Minibinder mutations against a Xanthomonadales MPN domain-containing protein

The target is an MPN domain-containing protein from Xanthomonadales.

Target sequence: MKERAEAAASRQEKLIARALLALEARARKPGPALATQSACADWFRLKLAAQEREVFAAAWLDTQCRLIAFEELARGTLDRTSVSVREVVKSALHHNAAAVVFAHNHPSGGTTASGSDIDLTEALAEGLALVDVRVLDHYIVTAHHEPISLRQVLDRVTAAARKVPVRRGKGGGKEEGITASAKAKAR

Starting minibinder sequence: MSEEEIEREILYIMFEMEQEAIIIFFRKLRAYRATGKKLTVRVVERIMREAIEEAERRARARQ

Co-folded model of the target and the binder:
Amino acid sequence: MKERAEAAASRQEKLIARALLALEARARKPGPALATQSACADWFRLKLAAQEREVFAAAWLDTQCRLIAFEELARGTLDRTSVSVREVVKSALHHNAAAVVFAHNHPSGGTTASGSDIDLTEALAEGLALVDVRVLDHYIVTAHHEPISLRQVLDRVTAAARKVPVRRGKGGGKEEGITASAKAKAR
Amino acid sequence: MSEEEIEREILYIMFEMEQEAIIIFFRKLRAYRATGKKLTVRVVERIMREAIEEAERRARARQ
């Protein structure tokens, strides 16, 4: 009885590990940002949703929205002070990230974002924007529901952003609109 | 005063504040930006002081 239950659990663990590798491979492929976000959301759900404690994690992305790394940022009873904005900014710089997808689980199975979830999401987005790292989404994952997106929270933060758009000039010649005034628009 | 200079000041301030103050600071900063008024280093410093004082009040209220 016990040995058969352990064998079944081991097979389930191997299936999960293979699924996580496949989702990671999908997130590392070149493609539209939404495809990367979807692969990351599925990865987070599979990795985090069944855990008994809250875990807050990041998927760090490069300028082409390809996965650089997944990282667990905090675990345990989480509130808005459990995930340090300062430390997350340091980690983004360590990974040389251009963007990030966050996730955390609710072991209770509840799908409602708390005030702490909202406060933290807003603060992380503001802090990361200072170092030119975009938060693409923050998912709440549970065992029995599709991932819940906090995109609306992030949209409110982005509305305050007044950074000059990245210049989209073809080729790099000086005559192509990279003038003295355009300098403020380039990074 | 350029946006880059103000952003650099905010980044410096963020690294000096405790976590609760950082959260309050960004809430106040976002509310200020919604007014459409010009953001200056002086305003950023005022918001920082307000956020620190509020965080301290919240900490005392929890004792």
């Amino acid at each position: 009885m016990k040995e058969r239950a352990e064998a079944a659990a081991s097979r389930q663990e191997k299936l999960i590990a293979r699924a996580l590798l496949a989702l990671e491979a999908r997130a590392r492929k070149p493609g539209p940002a939404l495809a990367t976000q979807s692969a990351c959301a599925d990865w987070f759900r599979l990795k985090l949703a069944a855990q008994e404690r809250e875990v807050f994690a990041a998927a760090w992305l490069d300028t082409q929205c390809r996965l650089i790394a997944f990282e667990e940022l905090a675990r345990g009873t989480l509130d808005r002070t459990s995930v340090s904005v300062r430390e997350v900014v340091k980690s983004a710089l360590h990974h040389n990230a251009a963007a990030v997808v966050f996730a955390h689980n609710h072991p209770s199975g509840g799908t409602t974002a708390s005030g702490s979830d909202i406060d933290l999401t807003e603060a992380l987005a503001e802090g990361l924007a200072l170092v030119d790292v975009r938060v693409l989404d923050h998912y709440i994952v549970t065992a029995h529901h599709e991932p819940i997106s906090l995109r609306q929270v992030l949209d409110r933060v982005t509305a305050a952003a007044r950074k000059v758009p990245v210049r989209r000039g073809k080729g790099g010649g000086k005559e192509e609109g990279i003038t003295a005034s355009a300098k403020a628009k380039a990074r | 005063m350029s946006e880059e200079e103000i952003e650099r000041e905010i980044l410096y301030i963020m690294f000096e504040m405790e976590q609760e103050a950082i959260i309050i600071f960004f809430r106040k900063l976002r509310a200020y930006r919604a007014t459409g008024k010009k953001l200056t280093v002086r305003v950023v410093e005022r918001i920082m002081r307000e956020a620190i004082e509020e965080a301290e009040r919240r900490a005392r209220a929890r004792q």

All structures and binding effects described here were predicted by computation, and none was measured.

Mutant 1. I10->T changed a residue in the binder's first helix that packed against target L130. Predicted affinity was much lower than for the starting sequence, which remained the working design. The mutant could not be placed on the target with confidence. Threonine is smaller and more polar than isoleucine, so poorer cover for L130 was one possibility, though a tentative one without a reliable structure.

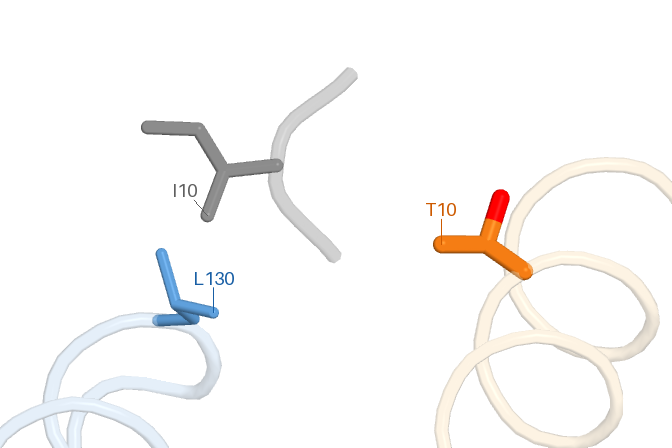
I10->T overlaid on the earlier pose near target L130, with the old side chain in gray, the new one in orange and target residues in blue. Each close-up shows one of several predicted models, with close polar atoms joined by dashes; the discussion ignores those that don't recur across predictions.

Mutant 2. R27->F and R30->K came together in the second helix. Binder R27 formed a salt bridge with target D119, while R30 bridged to E122 and E126 and packed against E122 and V157. The pair was predicted to weaken binding severely and was dropped. No dependable binding mode emerged. Phenylalanine cannot pair with an aspartate, and lysine is less able than arginine to span two carboxylates, so either mutation could have been responsible.

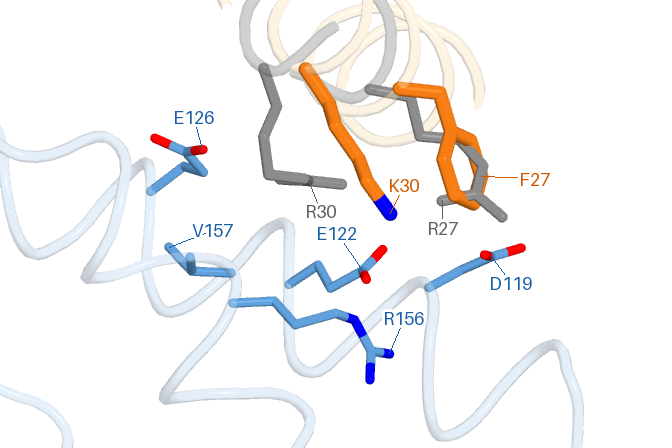
R27->F and R30->K overlaid on the earlier pose, with target D119, E122, E126, R156 and V157.

Mutant 3. E3->D shortened an acidic side chain near the start of the first helix, where it had no consistent contact with the target. This mutant ranked far worse, so E3 stayed. Its placement on the target was uncertain, and the contacts offered no explanation for so large an effect.

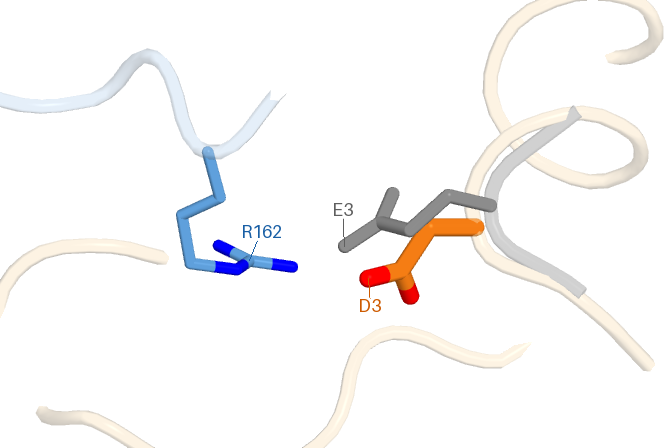
E3->D superimposed on the earlier pose, with target R162.

Mutant 4. Q19->D replaced a second-helix glutamine that hydrogen-bonded to the backbone of target R80, V83 and V85 and packed against T81 and S84. The mutation was predicted to be strongly deleterious and was not kept. There was no trustworthy model of the complex. A glutamine amide can both donate and accept hydrogen bonds, whereas aspartate is shorter, charged and normally only an acceptor, so it probably could not satisfy this stretch of backbone.

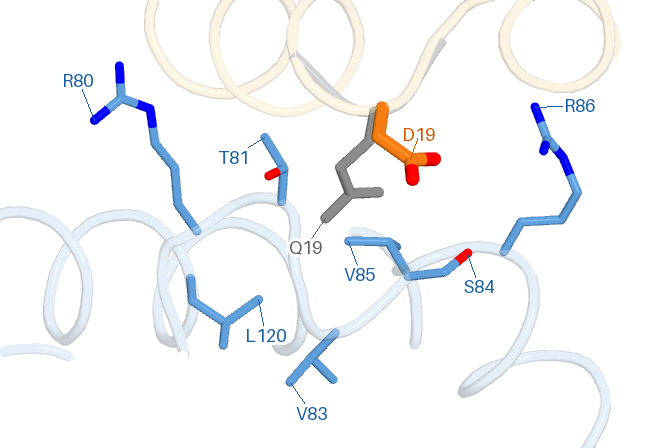
Q19->D set on the earlier pose among target R80, T81, V83, S84, V85, R86 and L120.

Mutant 5. L11->E in the first helix was combined with E20->Q in the second. Binder L11 rested on target L130 and V131, and E20 made a salt bridge with target R80. Together they were predicted to destabilize the complex greatly, leaving the working design unchanged. The binder's position was unresolved. One mutation put a charge at a hydrophobic contact and the other removed a charge from an ion pair. Both were plausible costs, but this mutant could not separate them.

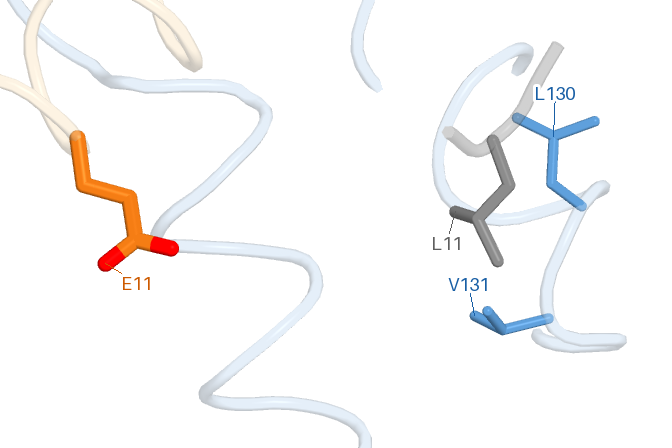
L11->E overlaid on the earlier pose next to target L130 and V131.

Mutant 6. I10->T was paired with M48->R. Binder I10 touched target L130, while M48, in the third helix, made no regular contact with the target. Predicted affinity was higher, and the double mutant became the working design. T10 still packed against L130, and R48 made no lasting contact either. Since I10->T alone had ranked far worse, M48->R made the difference between those two mutants, although the contacts did not show how. An effect on the binder's own fold or overall charge was conceivable. Threonine was evidently acceptable in this background, but that did not establish it as better than isoleucine.

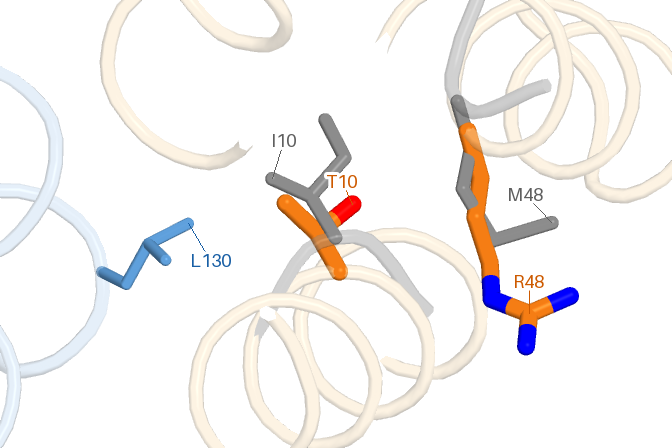
I10->T and M48->R, shown with target L130.

Mutant 7. E20->I put a branched hydrocarbon side chain in place of the second-helix glutamate that paired with target R80. The mutant ranked far below the working design and was discarded. It gave no reliable bound structure. Both replacements tried here, glutamine and isoleucine, removed the negative charge, which suggested that the salt bridge to R80 mattered. Isoleucine, tested alone, was the cleaner evidence.

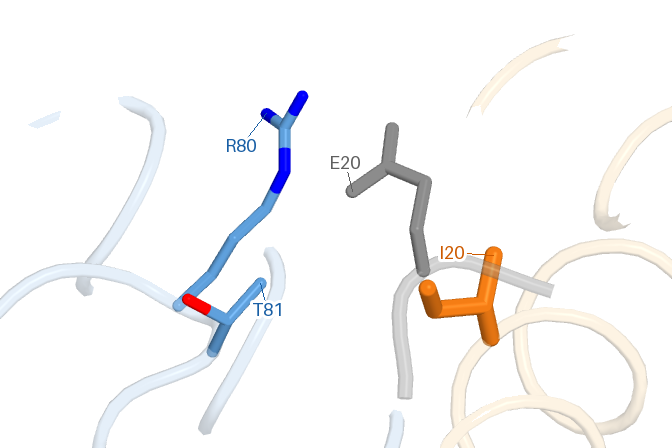
E20->I superimposed on the earlier pose beside target R80 and T81.

Mutant 8. L11->V in the first helix came with R62->E near the end of the third. Binder L11 packed against target L130 and V131, and R62 had no persistent target contact. The combination was predicted to weaken binding substantially, and neither mutation was retained. V11 still touched L130 but no longer reached V131, binder M14 picked up a contact with L130, and E62 did not engage the target. The shorter valine may have covered the hydrophobic patch less well, and it is also a poorer helix former than leucine. A contribution from the charge reversal at position 62 could not be excluded.

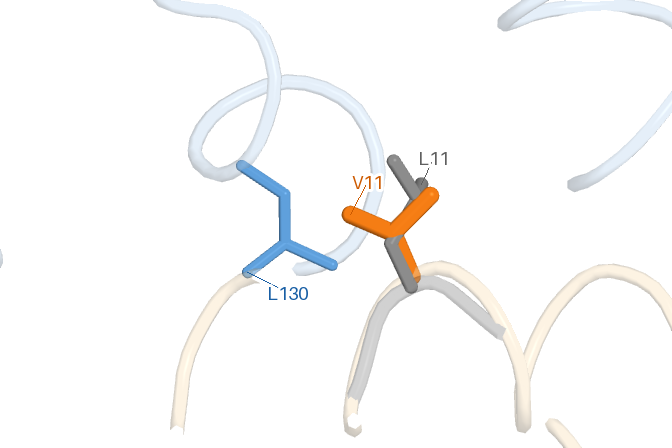
L11->V beside target L130, with the previous binder laid onto the new pose.

Mutant 9. R27->K exchanged one basic residue for another at the second-helix position that bridged to target D119. The swap was predicted to be beneficial, and K27 joined T10 and R48 in the working design. Lysine preserved the salt bridge and also packed against D119. Its slimmer, flexible side chain may have fitted more closely against this single carboxylate while supplying the same charge.

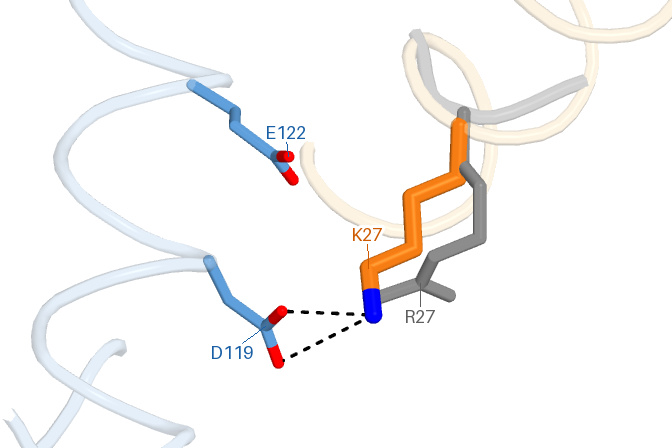
R27->K with target D119 and E122.

Mutant 10. R30->K made the same exchange about one turn farther along the helix. In the working design, R30 formed salt bridges with target E122 and E126 and packed against both of them and V157. Predicted affinity fell sharply, so the arginine stayed. K30 held on to E122 alone, losing E126 and V157, and its charge lay near the similarly positive target R156. Binder I23 also lost its contact with D119. The likely lesson was that arginine's broad guanidinium group could serve two carboxylates at once, where lysine's compact amine managed one. This mutation might also have been enough to account for mutant 2.

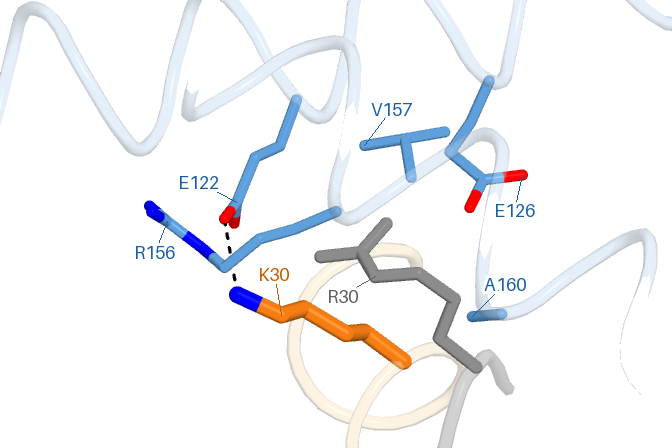
R30->K among target E122, E126, R156, V157 and A160.

Mutant 11. F26->Y added a hydroxyl to a second-helix ring that lay against target A123, E126, G127 and L130. It was predicted to destabilize the complex markedly and was left out. No convincing pose was found. Small residues such as alanine and glycine let a ring sit close to the target helix, and such a snug site may have offered the hydroxyl neither room nor a hydrogen-bonding partner.

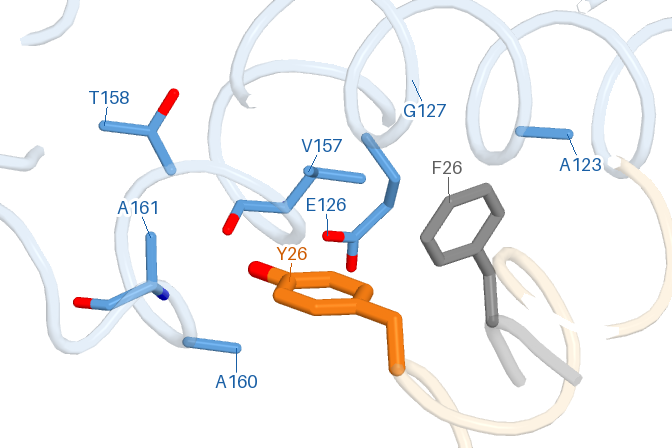
F26->Y overlaid on the earlier pose, with target A123, E126, G127, V157, T158, A160 and A161.

Mutant 12. Q19->N and R33->L both lay in the second helix. Binder Q19 bonded to the backbone of target R80, V83 and V85 and touched T81 and S84. In the working design, R33 made a salt bridge with target E126 and a hydrogen bond to the backbone of A160. The double mutant ranked much worse and was not carried forward. How it would sit on the target was unclear. Asparagine keeps the amide but, like aspartate, is one carbon shorter than glutamine, so reach may have been a problem for both. Leucine could make neither of R33's polar interactions, however, so the loss could not be assigned to one position.

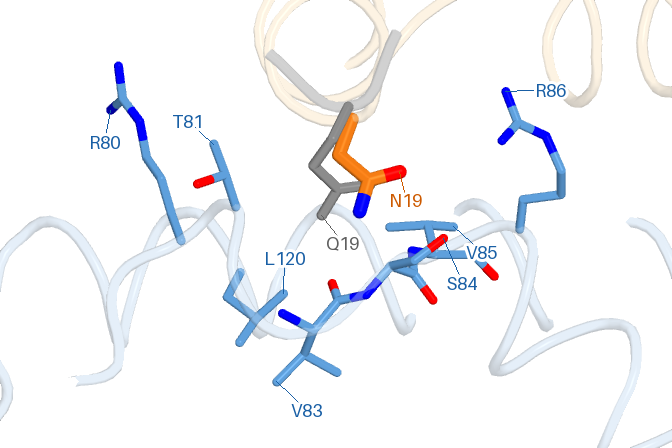
Q19->N set on the earlier pose among target R80, T81, V83, S84, V85, R86 and L120.

Mutant 13. I23->L moved the branch point of a second-helix side chain that packed against target R80 and D119. The mutation was predicted to be highly deleterious, and isoleucine was retained. L23 touched only R80, and binder K27 lost its packing against D119. As the two residues are the same size, shape was the likely issue, with leucine perhaps disturbing the fit of the neighboring lysine.

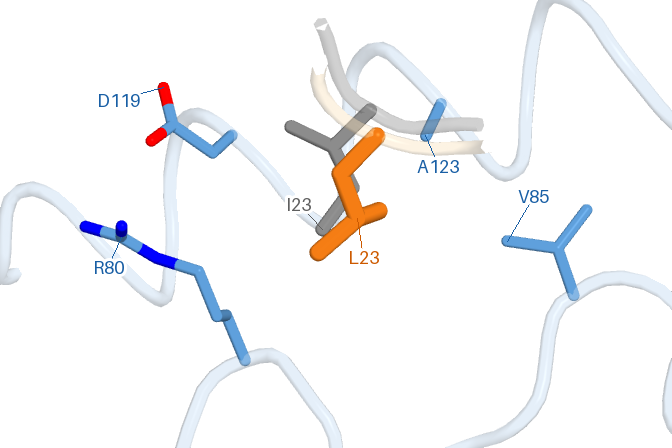
I23->L with target R80, V85, D119 and A123.

Mutant 14. E7->K reversed the charge of a first-helix residue that packed against target L130. It was predicted to strengthen binding and was added to the working design. K7 kept the L130 contact and gained a salt bridge with target D132. Its aliphatic stem could still lie on the leucine, while its positive tip probably suited the nearby aspartate better than glutamate had. Binder I23 lost its D119 contact here too, so that loss alone was unlikely to explain mutants 10 and 13.

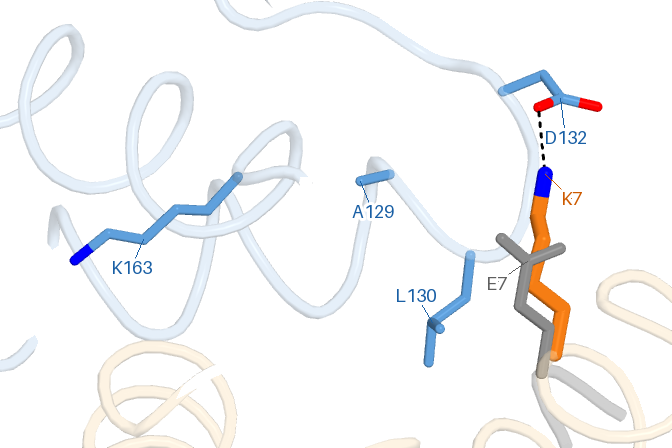
E7->K near target A129, L130, D132 and K163.

Mutant 15. M14->H in the first helix accompanied R30->L in the second. Binder M14 packed against target V85 and V89, while R30 bridged to E122 and E126 and packed on those residues and V157. Predicted affinity was far lower, and both mutations were dropped. The complex could not be modelled reliably. Leucine gave up both salt bridges, consistent with the apparent need for arginine at position 30. A polar, rigid histidine may also have suited the valines poorly, but it was never tested alone.

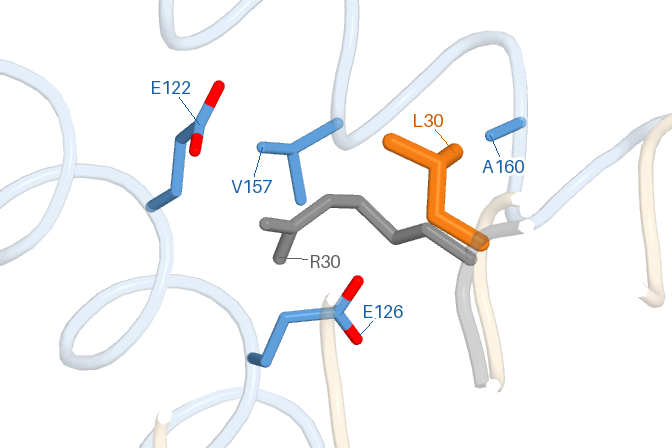
R30->L superimposed on the earlier pose, with target E122, E126, V157 and A160.

Mutant 16. M1->S altered the binder's N-terminal residue, which lay outside the helices and had no steady contact with the target. The mutation was predicted to be about neutral, and the working design kept M1. Serine did not engage the target either, as would be expected of a free chain end.

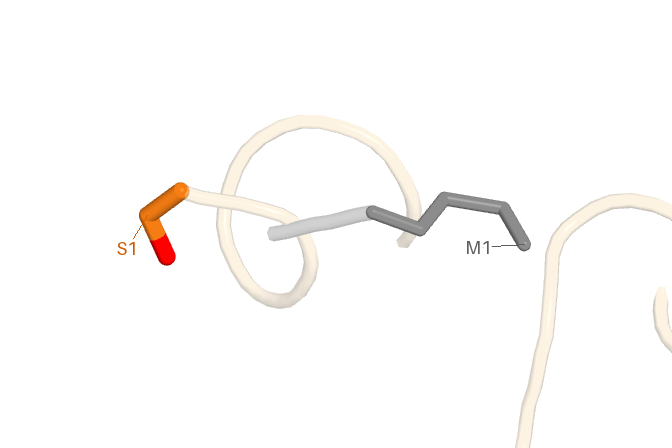
M1->S with the previous binder laid onto the new pose and no target residue near enough to draw.

The best design overall was mutant 14, carrying E7->K, I10->T, R27->K and M48->R. It ranked far better than the starting design, and its interface was predicted with confidence.

Final sequence: MSEEEIKRETLYIMFEMEQEAIIIFFKKLRAYRATGKKLTVRVVERIRREAIEEAERRARARQ

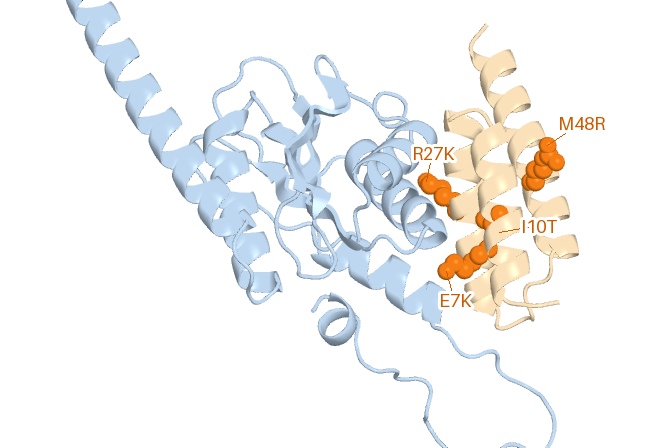
The whole final complex, with the target in pale blue, the binder in pale orange and side chains that differ from the start as orange spheres.

The predictions favored a binder whose first two helices covered the target's hydrophobic residues and matched the charges around them. Binder F26 lay over target A123, G127 and L130, where phenylalanine was preferred to tyrosine. L11 covered L130 and V131, and I23 sat against R80, where isoleucine was preferred to leucine. Binder M14, F15 and I22 together covered target V85, R86, V89 and K90, and F15 and M17 made backbone hydrogen bonds to R86, although none of these was mutated on its own.

Among polar residues, the predictions favored the full-length amide of binder Q19 for the target backbone at R80, V83 and V85, and an acid at position 20 for target R80. The target's acidic residues were best met by lysine at binder position 7 for D132, lysine at 27 for D119, and arginine at 30 for E122 and E126, with R33 also pairing with E126.

The changes to avoid, by these predictions, were shortening Q19, removing the charge of E20, replacing R30, and altering the shape of I23 or F26. A smaller or charged residue at position 11 was also suspect, though tested only in double mutants. Positions outside the interface were not automatically free to vary: the predictions disfavored aspartate at position 3 and accepted T10 only alongside R48, for reasons the contacts did not reveal.